A largely greasy protein surface poses a chemical problem: a binder must cover it with nonpolar side chains of matching shape while accommodating the polar groups along its edges. The target here is an ester cyclase from Pseudonocardiaceae, and the binder is a helical minibinder of 78 residues. All structures and binding effects are computational estimates and await experimental testing.

Target sequence: MLDYDFTDQKKLVTQVLLRCLWNTDDLAALDQLDELARPDAVFNVGNRPAVRTVEDFKATVRAAKQGQPDLVYTVEDIIEEGDLVAARLSNVGTNTGDLVGLFPATGRVLRLTALLIVQLDQDGRIVEVWQEGDFLDMLRQAGVVAPAGAGPVTQLRFAVRNAARALVARAR

Starting binder: PSAKTLVKIAKGLIKGIEKHQKEMRKQKHKSSKKYQRAKTMAEFLADLIRIILLLLIAQGDQEAFDEVKKLLDDVLAQ

Here is the predicted structure of the unmutated complex.
Amino acid sequence: MLDYDFTDQKKLVTQVLLRCLWNTDDLAALDQLDELARPDAVFNVGNRPAVRTVEDFKATVRAAKQGQPDLVYTVEDIIEEGDLVAARLSNVGTNTGDLVGLFPATGRVLRLTALLIVQLDQDGRIVEVWQEGDFLDMLRQAGVVAPAGAGPVTQLRFAVRNAARALVARAR
Amino acid sequence: PSAKTLVKIAKGLIKGIEKHQKEMRKQKHKSSKKYQRAKTMAEFLADLIRIILLLLIAQGDQEAFDEVKKLLDDVLAQ
């Protein structure tokens, strides 16, 4: 049982999410995570099993901000129980940079949701984070893959179309 | 499609890029139609592989992702 004030835990996580990570234009703010997390803190990001460390997580945030420089997160709900804080998040941004650091910008507005669980130690530092979202939905909103339920031929047509659009974008 | 199928498709696309890069090296002038068509096709194939990389992320298959990513980076570097 933690004897730490859980109201402070929700405030800490909210401040980290909104002011230090996503809702700032200054990527140097990510380095505040070094003080707020244990050095051996573990970060679990869905669909990205190679992400483990604070530095891995910062790289995912940098890639997101590079792909959507106007990205804004909103904490829709936040609860705490024991040493865990759970948040329901939404975000919106325009894909004007490389998508996921891999594919040319699509120009699409992406409206996404995420769930986050943060485990804190007795000193209020981050021990472990679990972040889950719907990566495939993001690709569908970006128009990179076909809508849900589409068959293999339609998926191929979308892939060819998007590669062709990337060619045109590069030529300009 | 399975991760194995995506990797197989990506490897075929890599061979396609290598073929077009060879055609580009045969051309004396970068302004030639053959050079430009080969360059355009190599870029198109690379973007198809990048879509495969995004699909591999969606499947959470890091080993398949790393394999394809290395092949793409290697072929684009040379």

The site combines target helices bearing F135, L136, L139 and the stretch from A159 to R170 with loops bearing N47, P49, L102 and F103. The binder meets it mainly through its second helix. Each variant is made from, and compared with, the best design so far, initially the starting binder.

What does I51V+A58I do to binding?

Prediction: Affinity is much lower. In the starting design, binder I51 rests against target F103, V144 and A159, while binder A58 touches target F135 and L136 and hydrogen-bonds through the backbone to target N47. Valine may underfill the first spot and isoleucine crowd the second, but the variant cannot be placed reliably enough to tell.

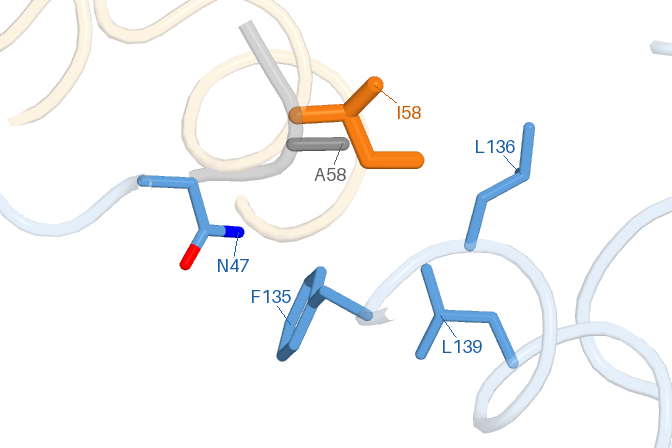
Binder change A58I near target N47, F135 and L136, with the old side chain gray, the new one orange and target residues blue. Dashes in these pictures mark polar contacts in a single prediction; the text goes by what most predictions agree on, which may be fewer bonds.

How does D47E+A58E+G60A compare?

Prediction: It is a far poorer predicted binder, with an uncertain position on the target. D47E lengthens the acid that pairs with target R170, and G60A adds a methyl group in a loop that grazes target N47 and P49. A58E brings charge toward target F135 and L136, where shedding water could be costly. This variant alone cannot separate the three.

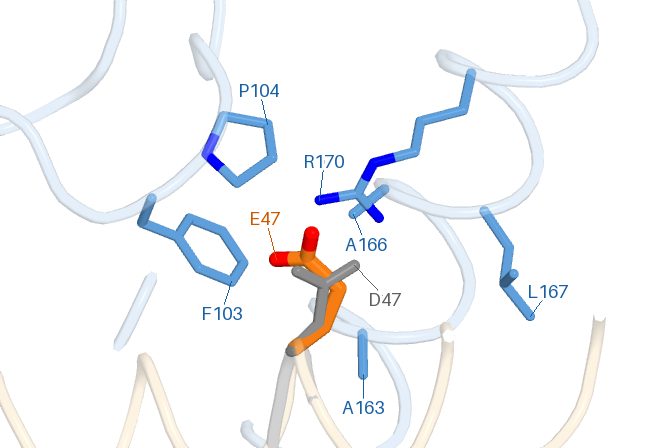
Binder change D47E, laid onto the earlier pose, near target F103, A163 and R170.

What follows from D47N+L53E?

Prediction: The effect is strongly negative. Asparagine lacks the charge that lets binder D47 form a salt bridge with target R170, and glutamate replaces a leucine lying against target L102. Either mismatch could matter, and no dependable pose emerges to distinguish them.

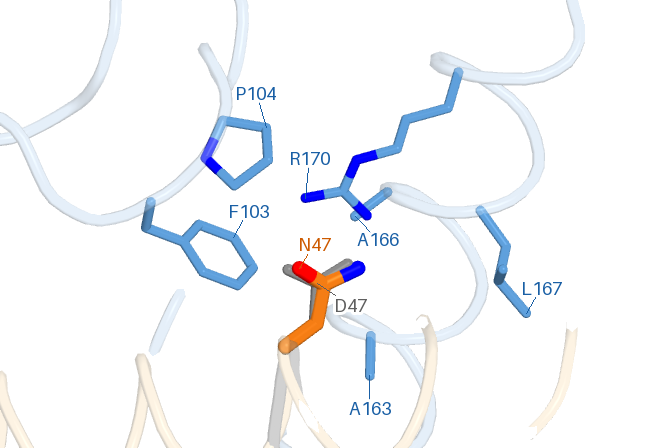
Binder change D47N, laid onto the earlier pose, near target A163, A166 and R170.

Where does F44L+I57L+F65Y leave the design?

Prediction: Affinity ends up far lower, and the binding geometry is unresolved. Binder F44 covers target V160, A163 and A164, I57 meets target R48 and F135, and F65 meets target L102. The changes remove a ring, move a branch and add a hydroxyl, respectively, so the result suggests that broadly similar chemistry does not guarantee a fit.

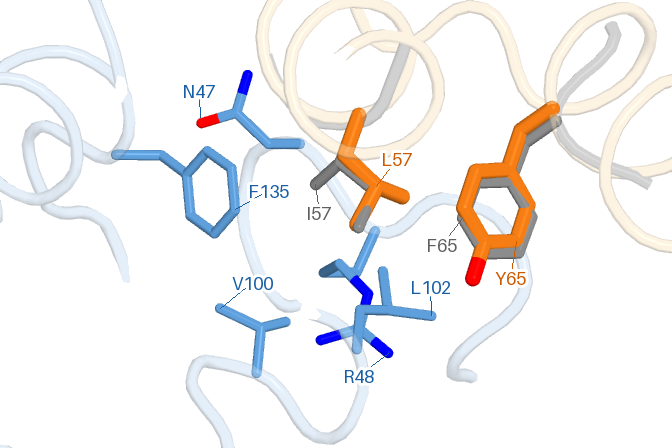
Binder changes I57L and F65Y near target R48, L102 and F135.

What is the effect of F44R+L55I?

Prediction: This variant is a much poorer predicted binder and has no trustworthy placement. Arginine puts a charge where phenylalanine covers the nonpolar target patch around V160 and A163. Isoleucine moves the branching closer to the backbone at binder position 55, which touches target V145. The charge is the more obvious suspect, though neither change is tested alone.

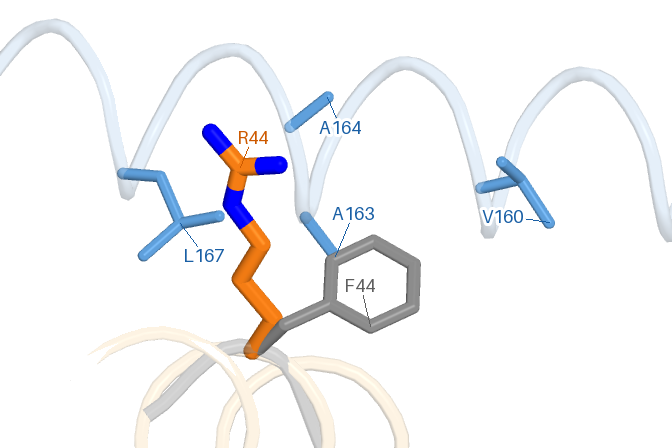
Binder change F44R, laid onto the earlier pose, near target V160, A163 and A164.

How does L54Y+I57A+G60A fare?

Prediction: Affinity falls sharply. Binder L54 nestles among target V100, L102, F103 and L139, which may offer little room for tyrosine or its hydroxyl. I57A removes most of a side chain facing target F135, and G60A restricts the loop. Without a reliable pose, these remain possible explanations.

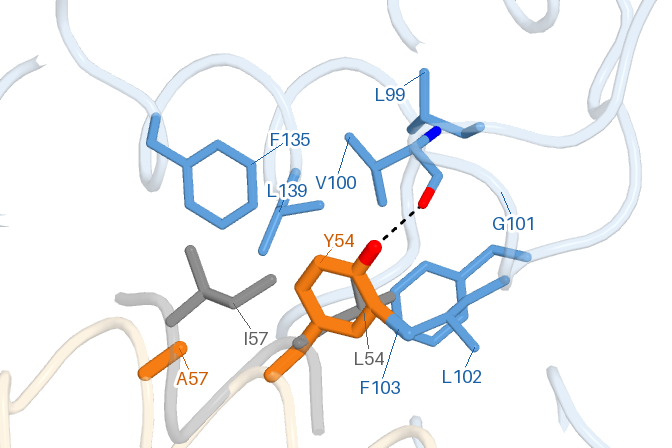
Binder changes L54Y and I57A near target L102, F103, F135 and L139.

What happens with L55F+I57F?

Prediction: The effect on binding is large and negative. Rigid rings replace the aliphatic side chains that meet target V145 and, at binder position 57, target R48 and F135. They offer more nonpolar surface but may not fit the space available, and the modelled complex is too uncertain to show where they go.

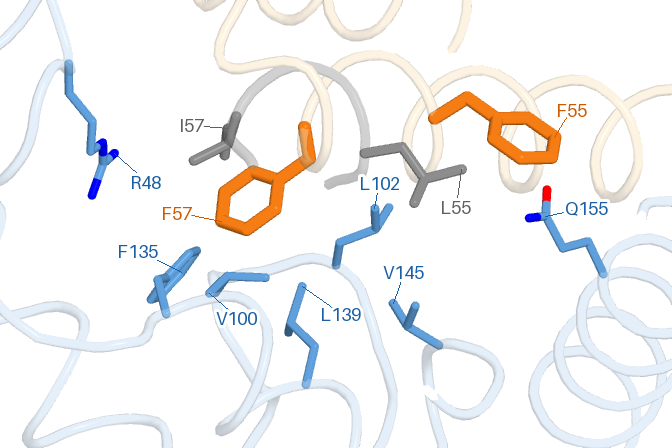
Binder changes L55F and I57F near target R48, F135 and V145.

How does binding respond to R50Q+I51A+L54Q?

Prediction: Affinity is far lower, with no clear binding mode. R50Q removes a positive charge close to target R170, which in principle eases repulsion. However, I51A shortens one side chain facing target F103 and L54Q makes another polar. Any electrostatic relief is plausibly outweighed by weaker nonpolar packing.

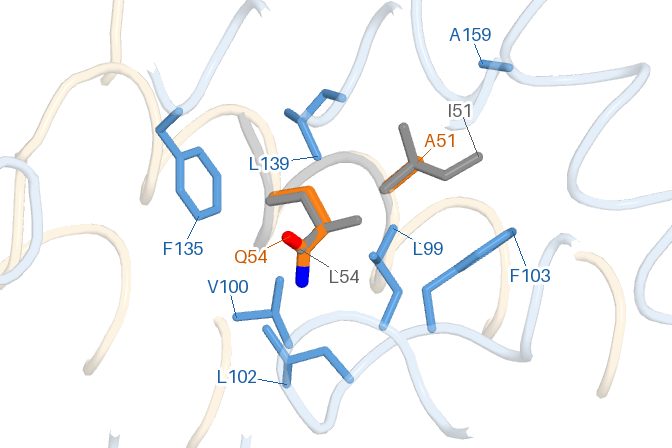
Binder changes I51A and L54Q, laid onto the earlier pose, near target F103, L139 and A159.

What does D47E+G60A do to binding?

Prediction: Affinity is much higher, and this becomes the best design so far. Binder E47 keeps the salt bridge to target R170 and the contact with A163, leaves F103, and now lies along A166, L167 and R170. The extra methylene seems to let the acid pack against this helix while pairing its charge. Binder A60 settles against target N47, which glycine only brushes.

Nearby, binder E43 takes over from T40 against target L167, binder I51 trades target V144 for N162 and A163, and binder L54 leaves target V100. The two changes share the credit. Because D47E+A58E+G60A differs only by A58E, that change accounts for its poor predicted binding.

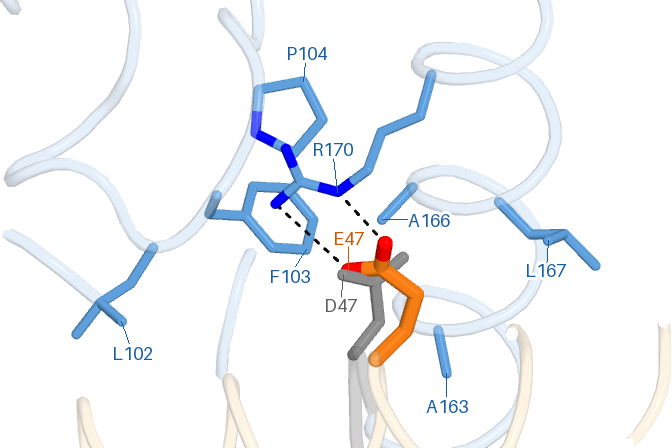
Binder change D47E near target A163, A166, L167 and R170.

What comes of adding E18R+H20F+L56F?

Prediction: The effect is positive, and these changes join D47E+G60A in the best design so far. Binder positions 18 and 20 lie in the first helix and 56 in the second, and none touches the target consistently before or after. An influence on the binder's own fold is possible, but the contacts do not explain the gain.

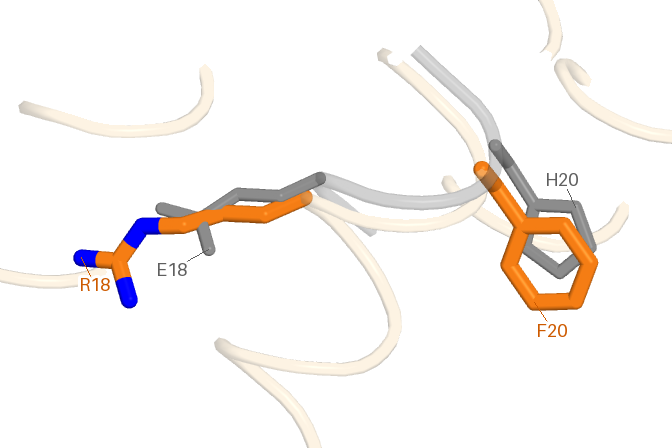
Binder changes E18R and H20F, with no target residue close enough to be drawn.

How does E47W+R50M compare?

Prediction: It is a far poorer predicted binder. Tryptophan replaces the acid paired with target R170, while methionine replaces binder R50, which now lies against target L102 and R170. No convincing pose is found. Extra hydrophobic bulk may be a poor exchange for a salt bridge, even with a neighbouring like charge removed.

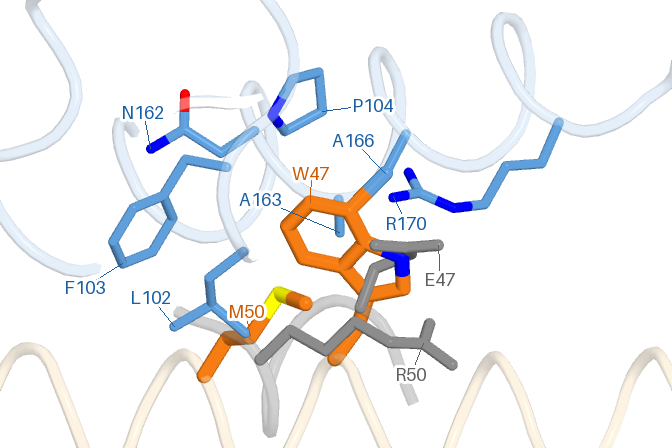
Binder changes E47W and R50M near target L102, A166 and R170.

What is the outcome of E43M+L54F+A60L?

Prediction: Affinity drops steeply, and the binder's placement is in doubt. Binder E43 touches target L167, L54 now fits among target L102, F135 and L139, and A60 lies against target N47 and P49. Methionine could in principle suit a leucine neighbour, whereas the larger side chains at 54 and 60 may crowd occupied spaces.

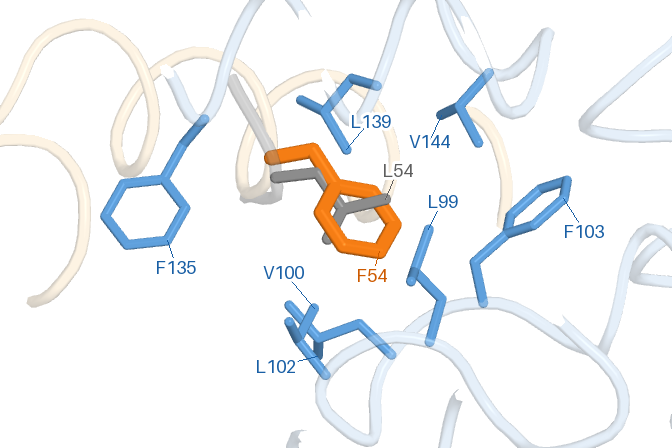
Binder change L54F near target L102, F103, F135 and L139.

What happens with E43M+E47Y+L54F?

Prediction: The effect is strongly negative, again without a reliable pose. Binder A60 is intact here, so A60L is not needed for a loss in variants carrying E43M+L54F. That pair may be harmful, but tyrosine at binder position 47 also cannot form the salt bridge to target R170, leaving the cause open.

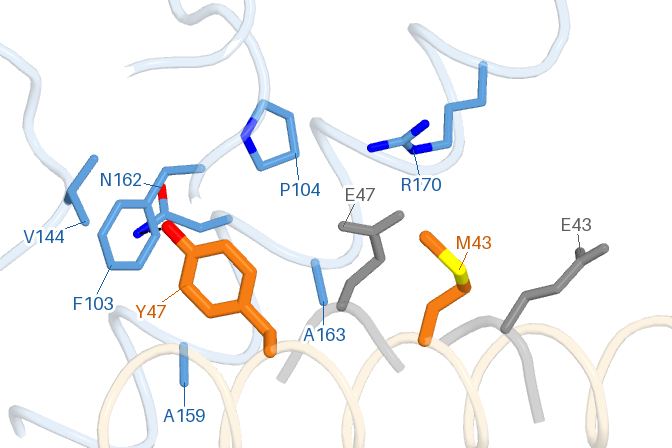
Binder changes E43M and E47Y near target F103, A163 and R170.

Where does E47A+R50K leave the design?

Prediction: Affinity is much lower. Binder A47 reaches only target A163, giving up A166, L167 and the salt bridge to R170. Binder K50 merely skims target L102 and F103. Binder F44 replaces E43 against target L167, while I51 and L54 regain target V144 and V100 but lose A163 and F135. The reduced coverage around target R170 is a likely cause, with either change possibly contributing.

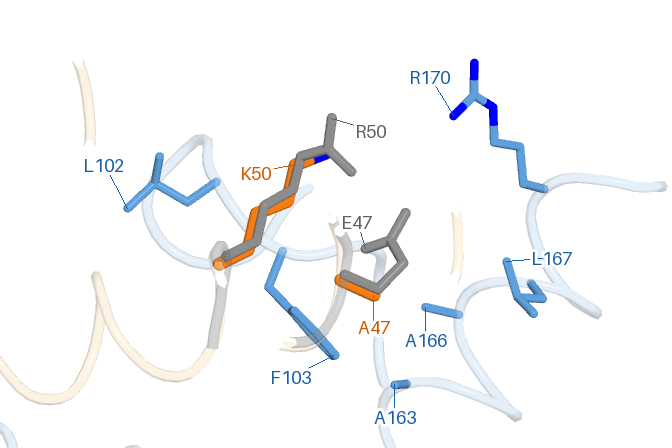
Binder changes E47A and R50K near target L102, A163 and R170.

How does E47D+I57F fare?

Prediction: This is a much poorer predicted binder. Binder D47 retains the salt bridge to target R170 and touches A163 and A166, but misses L167. Binder F57 keeps target F135, adds R48 and V100, and shifts its backbone hydrogen bond from target N47 to R48. Binder A60 gains target R48, and L54 swaps target F135 for V100. The shorter acid or the ring's rearrangement could be responsible; keeping the salt bridge is evidently not enough.

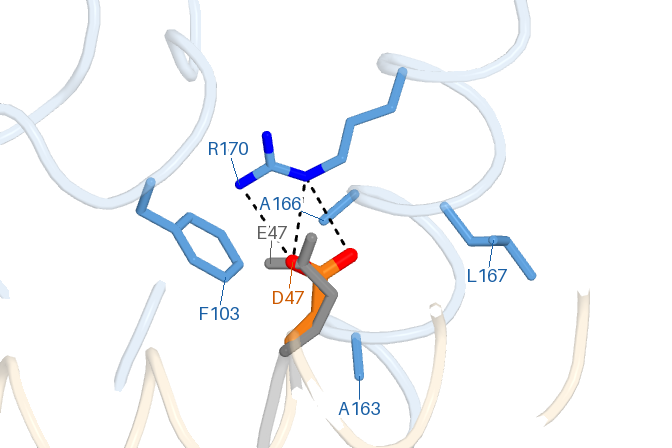
Binder change E47D near target A163, A166 and R170.

The best design overall carries E18R+H20F+D47E+L56F+G60A. Its predicted affinity is much higher than that of the starting binder, and its interface is modelled with confidence.

Final binder: PSAKTLVKIAKGLIKGIRKFQKEMRKQKHKSSKKYQRAKTMAEFLAELIRIILLLFIAQADQEAFDEVKKLLDDVLAQ

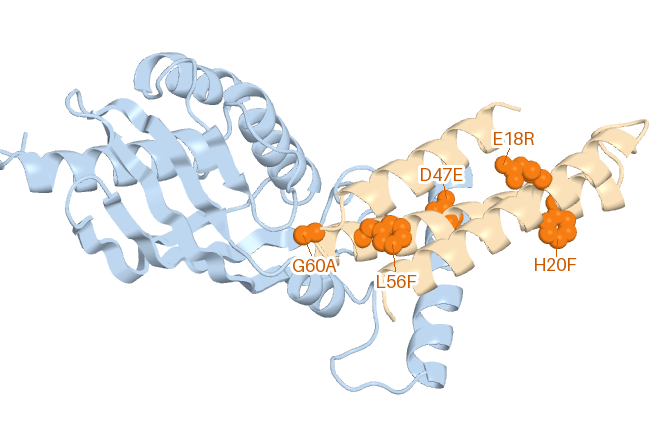
The whole final complex, with the target pale blue, the binder pale orange and side chains that differ from the start as orange spheres.

For this target, the predictions favor a close-fitting nonpolar helix face with an acid at its edge. Binder F44 supplies a ring over target V160, A163 and A164, while aliphatic L48, I51, L54 and I57 cover the surface from target A159 and F103 to F135 and L139. Binder L53 and F65 meet target L102. Glutamate at 47 pairs with target R170 and, alongside E43, packs against L167. At the other end, small alanines at 58 and 60 sit by target N47, which hydrogen-bonds through the backbone with binder 57 and 58, and binder Q62 meets target P49 and A50. Binder R18, F20 and F56 are favored as a group without steady target contact.

The clearest thing to avoid is glutamate at binder position 58. The predictions also disfavor variants that remove the acid at 47, introduce rings at 54 or 57, shrink I51, or make the nonpolar face polar, although those changes are only tested in combination.